The target is an acylphosphatase from Chlorobium, a small enzyme that hydrolyses acyl phosphates. The site spans a loop (Q14 to G17), a helix (R19, M20, R24), strand residues including N37 and V89, and nearby G40, G41, K67 and F91.

Target sequence: MTRRVHLIVSGRVQSVGFRMFIDRAARELQLSGWVKNLTGGNVEVNAQGAAPMIDELIKRAETGPSKSQVTGISIRELEPDSSLSGFSVIF

The binder is a nanobody, numbered sequentially along its chain, and it starts as: QVQLVESGGGLVQAGGSLRLSCAASRSLSSYDEVGWYRQAPGKQRELVADILSDGSADYADSVKGRFTIARDNAKNTAYLQMNSLKPEDTAVYYCNAESADPDEGELWGQGTQVTVSS

Here is the predicted structure of the unmutated complex.
């Protein structure tokens, strides 16, 4: 079952390698979508793939890389988007 | 007005090496994360490597083992050593620097072209 999620990750999450951390995790979990820094300091993730892999991505995002301090994650379910392919850092 | 200027790109045959430099016009030490990105024609810009202020580095799987990122804060310069280059490494390479200080923000260079011929 394919899920698509939109995540907003809050905390000390920019300039700590968070985008590389998410990009690597998403590629390992065979997810498509993207990650970006938001004005104001949060990180936004759009990810699509197998439901268990989406659950694992969320779990990894809650931890973050060692220099990060995640204080919250907002999760929104979206309809799958067949045009998404690959995973990238965007701007 | 901090600026990043990339250099060291060029044309190289497959299997060759290049070393990219990213010179900052002011102190790079205030930037907690420095990264290299690349963009091939018709593709989105992708993160290739990053290095944090404590020297810890990370790489995209496609370049791991072939590329090495380093930073020299005394010279306000970051480097990307690219070995065993492949035609699929052909792209414009961009340097990026990020600070946790909101007044410093995020900086981008103008890019340097790397072309790998078979």
């Amino acid at each position: 079952m394919t899920r698509r999620v939109h995540l907003i990750v809050s905390g000390r999450v920019q300039s700590v390698g968070f985008r590389m951390f998410i990009d690597r995790a998403a590629r390992e979990l065979q997810l498509s979508g993207w990650v970006k820094n938001l004005t104001g300091g949060n990180v936004e993730v759009n990810a699509q793939g197998a439901a268990p892999m989406i659950d694992e991505l969320i779990k990894r995002a809650e931890t973050g890389p060692s220099k990060s301090q995640v204080t919250g994650i907002s999760i929104r379910e979206l309809e799958p988007d067949s045009s998404l392919s690959g995973f990238s850092v965007i701007f | 007005q901090v600026q990043l200027v990339e250099s060291g790109g060029g044309l190289v045959q497959a299997g060759g090496s290049l070393r990219l430099s990213c010179a900052a016009s002011r102190s790079l030490s205030s930037y907690d994360e420095v990264g290299w990105y690349r963009q091939a024609p018709g593709k989105q810009r992708e993160l290739v490597a990053d290095i944090l202020s404590d020297g810890s580095a990370d790489y995209a799987d496609s370049v791991k083992g072939r590329f090495t990122i380093a930073r020299d804060n005394a010279k306000n310069t970051a480097y990307l050593q690219m070995n065993s280059l492949k035609p699929e490494d052909t792209a414009v390479y961009y340097c990026n620097a990020e600070s946790a200080d909101p007044d410093e923000g995020e900086l981008w260079g103008q890019g340097t072209q790397v072309t790998v011929s078979s």

Every structure and outcome here is a computer prediction, with no binding measured. Each replacement changes the binder, and each trial is compared with the working design, the best so far.

## Trial 1: E33R+Y59S+N96F

The way I see it, E33R+Y59S+N96F is a large predicted loss for binding. Originally, E33 in CDR1 hydrogen-bonds to the target's V16 and G17 backbone, Y59's backbone bonds to target R24, and N96 grazes target R19. The variant has no reliable pose, and no single replacement can be blamed.

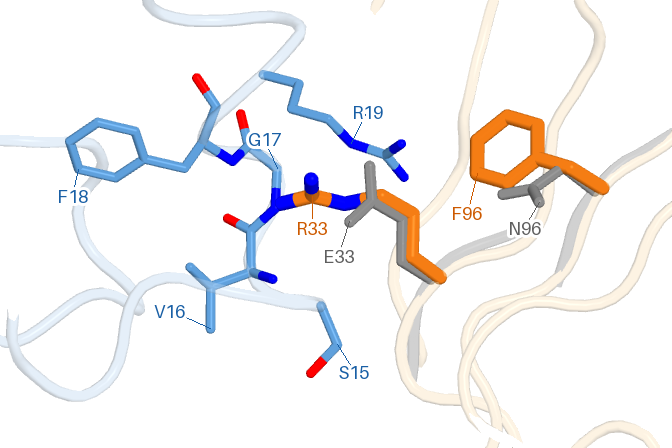
E33R and N96F overlaid on the earlier pose near target S15 to R19, with old side chains gray, new ones orange and target residues blue. Only one of the repeated predictions is pictured each time, with dashes for its possible hydrogen bonds; some don't hold up in repeat predictions, and the text doesn't count them.

## Trial 2: A100R

A100R in CDR3 is expected to raise affinity and enters the working design. Alanine's backbone bonded to target S15, whereas arginine only brushes it, so the contacts don't explain the gain.

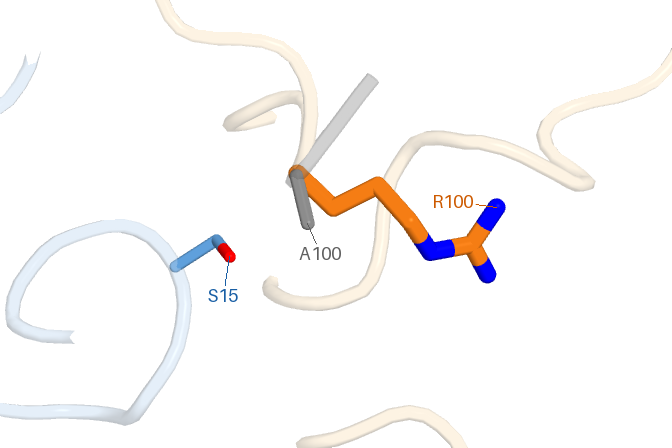
A100R beside target S15.

## Trial 3: E33S

With E33S included, the binder should fall far behind the working design. Glutamate lay against target S15 and bonded to G17's backbone; serine leaves no dependable pose. It probably lacks the reach and charge this loop suits.

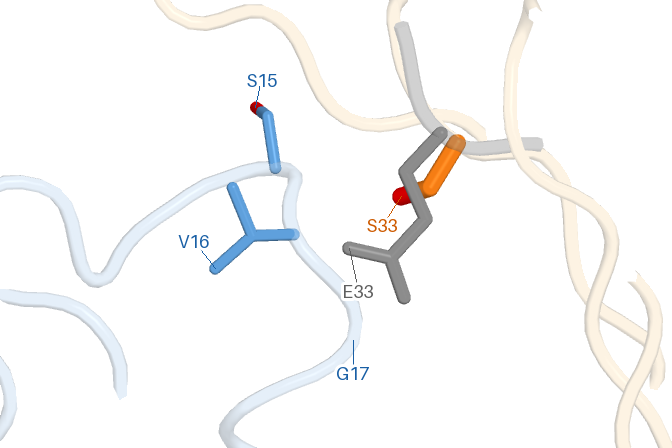
E33S with target S15, V16 and G17.

## Trial 4: E33D+S99T+R100T

After E33D+S99T+R100T, the modelled binder holds on much more loosely. D33 keeps glutamate's contacts, T99 adds a backbone bond to target S15, and T100 still skims it. Nothing there accounts for the drop.

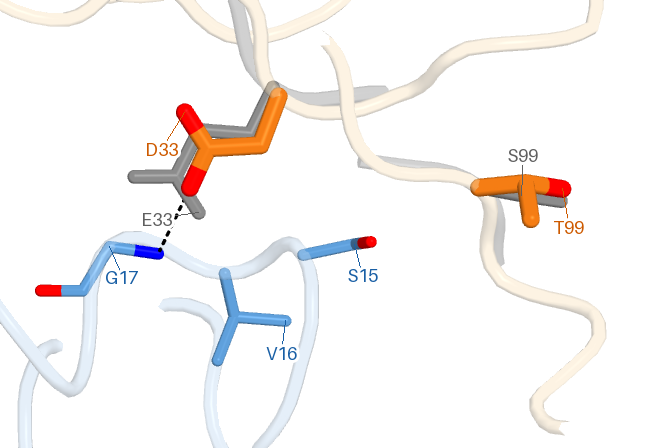
E33D and S99T with target S15, V16 and G17.

## Trial 5: D58E

I read D58E in CDR2 as a predicted loss. Both acids touch target M20 and form a salt bridge with R24, but the longer glutamate no longer nestles against R24. Fit seems to matter alongside charge.

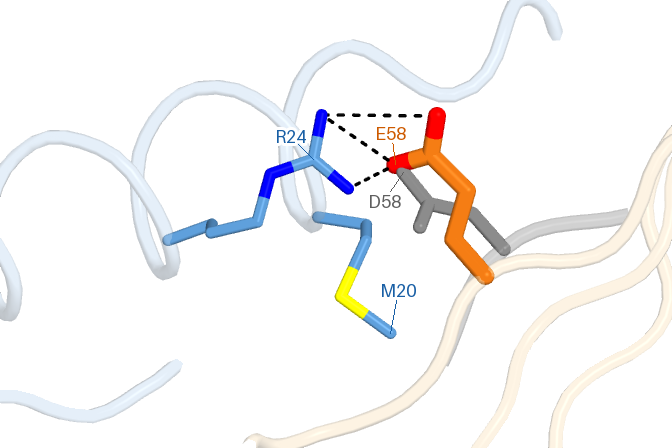
D58E with target M20 and R24.

## Trial 6: E33R+L52I+R100L

E33R+L52I+R100L is expected to lower affinity sharply. E33's hold on the target loop, L52's contact with target V16 and K67, and R100's light touch on S15 give way to an uncertain pose. Losing the acid at 33 is a plausible cause, though not isolated here.

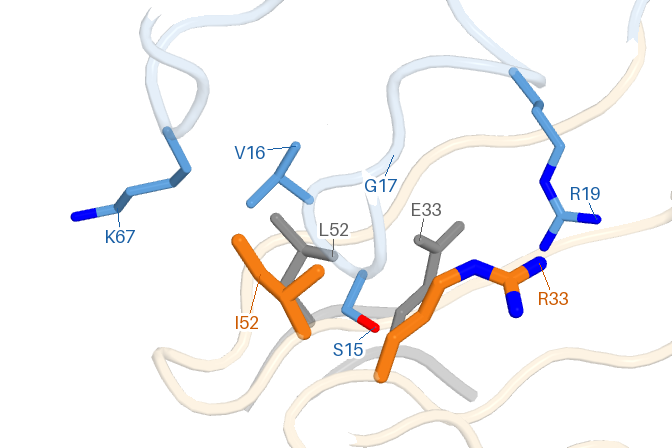
E33R and L52I with target S15, V16, G17, R19 and K67.

## Trial 7: D58S

As long as D58S is included, the binder is predicted to underperform the working design. Small, neutral serine gives up the salt bridge to target R24 and hardly reaches M20, while binder D50 also loses M20.

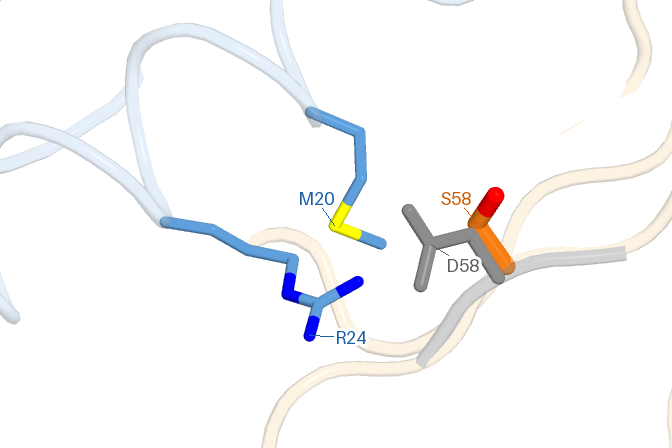
D58S with target M20 and R24.

## Trial 8: Y59K+E98D+G105P

After Y59K+E98D+G105P, the modelled binder holds on more tightly, and all three are carried forward. K59's backbone bonds to target R24, which tyrosine was by now only grazing. D98 keeps glutamate's links to target S15, R19 and N37, and both it and binder E33 gain backbone bonds to S15. Position 105 stays off the target, though proline may stiffen CDR3. The credit can't be divided.

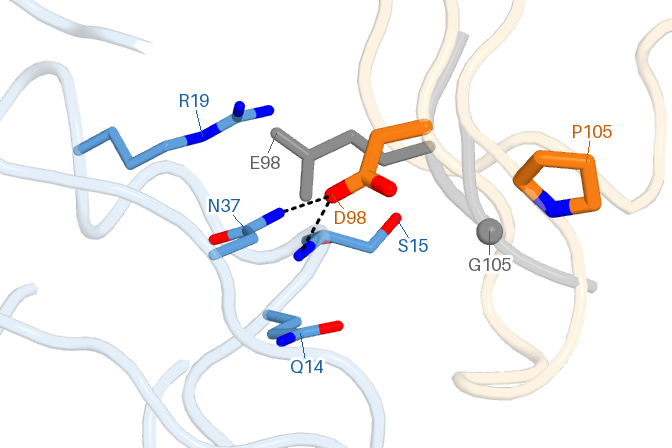
E98D and G105P with target Q14, S15, R19 and N37.

## Trial 9: V34I+E104Y+E106N

To me, V34I+E104Y+E106N is a non-event for predicted binding, so the working design stands. Positions 34 and 104 make no lasting target contact. N106 keeps target F91 but drops the salt bridge to R19. Binder E33 picks up R19, perhaps compensating, while losing its bonds to S15 and G17.

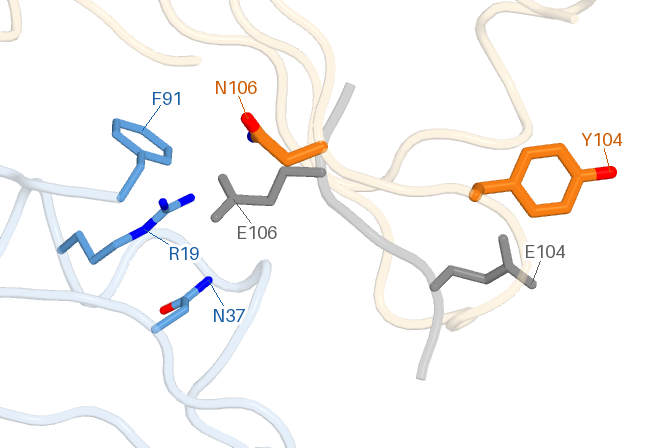
E106N and E104Y with target R19, N37 and F91.

## Trial 10: D58E

On the updated working design, D58E is expected to lower affinity greatly. Again the salt bridge survives without the snug fit against target R24. Binder E33 and D98 also lose their backbone bonds to S15, suggesting a wider shift.

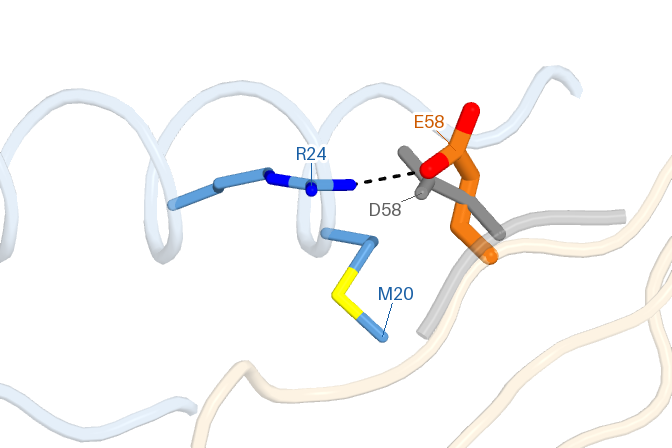
D58E with target M20 and R24.

## Trial 11: D58N

With D58N included, the binder should trail the working design badly. Asparagine matches aspartate's size but is neutral, and offers target R24 only a hydrogen bond. The same backbone bonds to S15 disappear. Position 58 appears to need both shortness and charge.

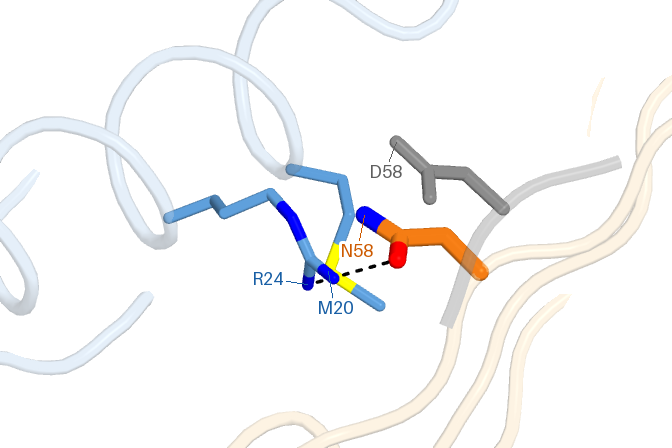
D58N with target M20 and R24.

## Trial 12: E104Y

After E104Y, the computed grip is far looser. Neither residue steadily touches the target, so the effect looks indirect: binder E33 loses its backbone bond to S15, and Y37 and D58 ease away from target F91 and R24.

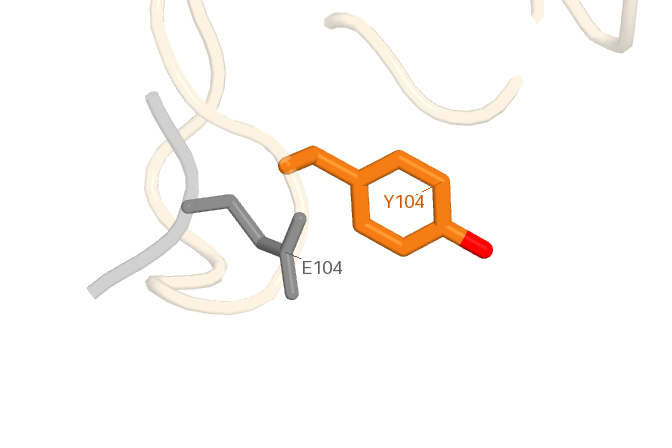
E104Y, with no target residue close enough to draw.

## Trial 13: E33H+D98Y+P102N

I count E33H+D98Y+P102N as a large predicted loss. It replaces both acids holding the target's S15 loop, including R19's partner D98, and the proline resting on target G41. No credible pose remains, and the individual effects are unknown.

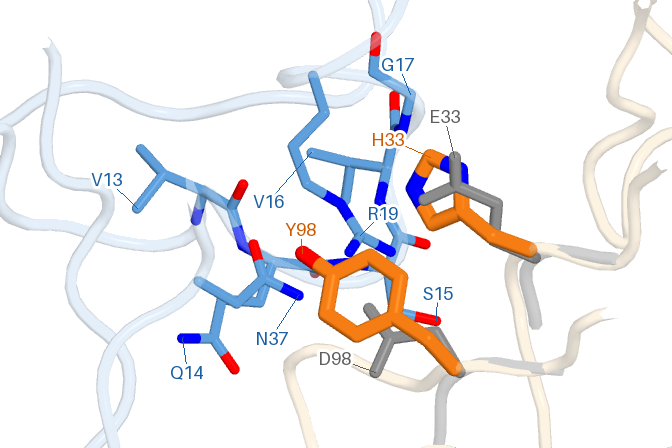
D98Y and E33H overlaid on the earlier pose near target V13 to G17, R19 and N37.

## Trial 14: D50K

D50K in CDR2 is expected to cut affinity steeply. Aspartate sat against target M20, while lysine yields no settled pose. A long, positive side chain may be unwelcome so near target R19.

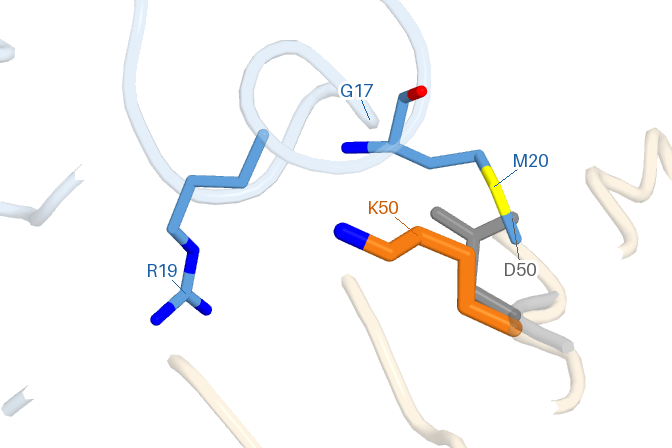
D50K overlaid on the earlier pose near target G17, R19 and M20.

## Trial 15: V34I

As long as V34I is included, the binder is predicted to outbind the working design, so it is kept. Neither residue has a lasting target contact. The extra carbon might help brace neighbouring E33, but the contacts offer no explanation.

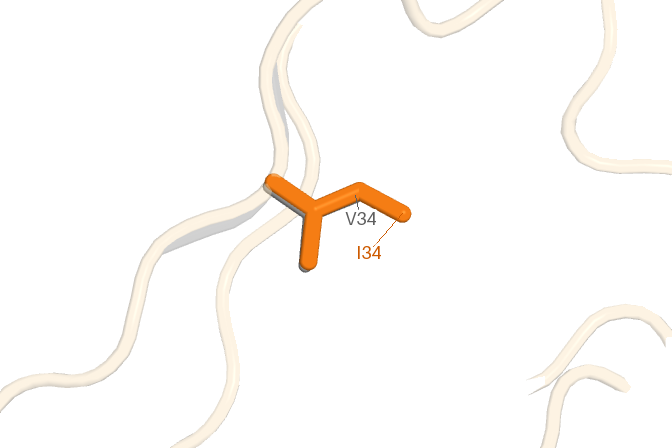
V34I, with no target residue close enough to draw.

## Trial 16: P102F

After P102F, the modelled hold is much weaker. Phenylalanine meets target G40 and G41 as proline did, but binder D32, E33 and D98 lose their backbone bonds to S15. Proline's rigidity may help position CDR3.

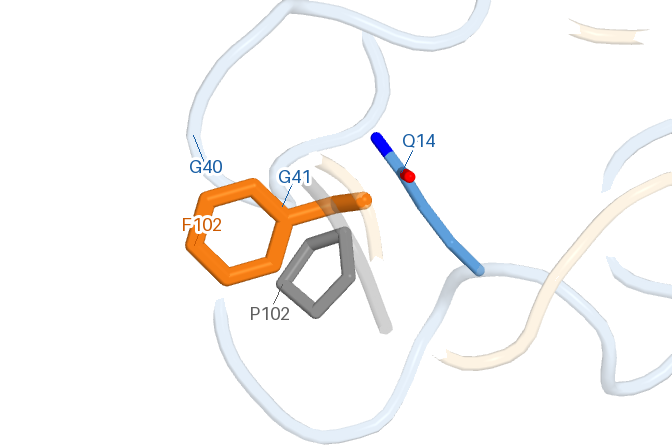
P102F with target Q14, G40 and G41.

## Trial 17: S30R+D58E+E104Y

As I see it, S30R+D58E+E104Y is a large predicted loss. Positions 30 and 104 stay clear of the target, while E58 keeps the salt bridge but stops nestling against target M20 and R24. Both D58E and E104Y have already fared poorly alone, so S30R's effect is unclear.

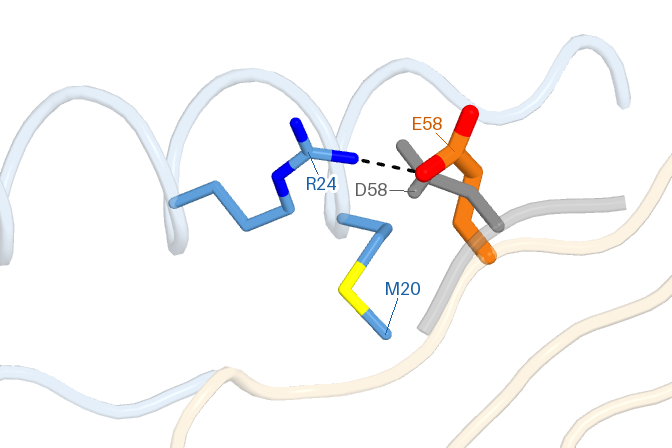
D58E with target M20 and R24.

## Trial 18: E104Y

With I34 now in place, E104Y is expected to lower affinity substantially. Position 104 still makes no steady contact, yet binder D32, E33 and D98 lose their backbone bonds to target S15, again suggesting an indirect effect.

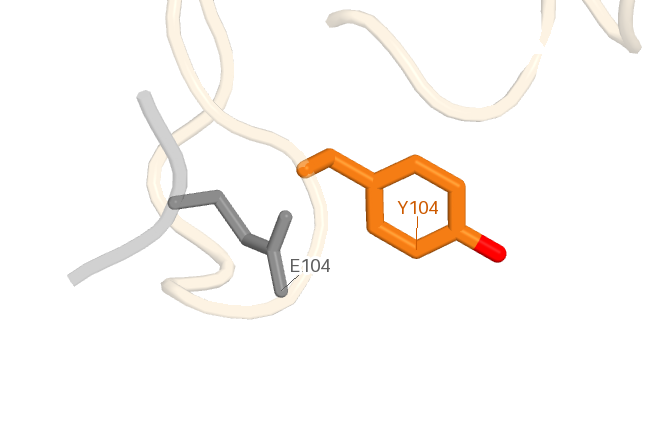
E104Y, with no target residue near enough to show.

## What the target wants

The best design comes from trial 15 and carries V34I+Y59K+E98D+A100R+G105P. It is predicted to bind far better than the start, with moderate confidence in the interface.

Final sequence: QVQLVESGGGLVQAGGSLRLSCAASRSLSSYDEIGWYRQAPGKQRELVADILSDGSADKADSVKGRFTIARDNAKNTAYLQMNSLKPEDTAVYYCNADSRDPDEPELWGQGTQVTVSS

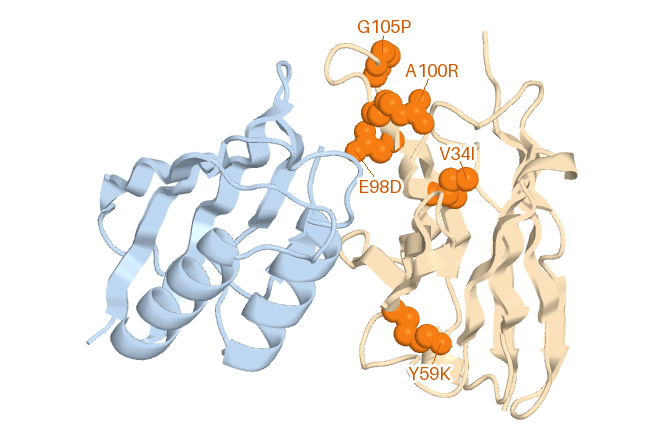
The final complex, with the target pale blue, the binder pale orange and changed side chains as orange spheres.

The predictions favor acids facing this positively charged site: binder D98 and E106 at target R19, D58 and D61 at R24, and D54 at K67. Position 58 is particular, preferring aspartate to longer or neutral side chains, while E106 may be more negotiable.

They also favor glutamate at 33 and backbone bonds from binder D32, E33 and D98 to target S15. Around these, binder Y37, L47 and W108 cover the hydrophobic patch of target M20, V89 and F91, L52 meets V16, and P102 rests on G40 and G41. Most of those hydrophobic positions were never varied alone.

Keep I34 and R100, although contacts don't explain their benefit. The predictions argue against serine at 33, lysine at 50, phenylalanine at 102 and, on its own, tyrosine at 104.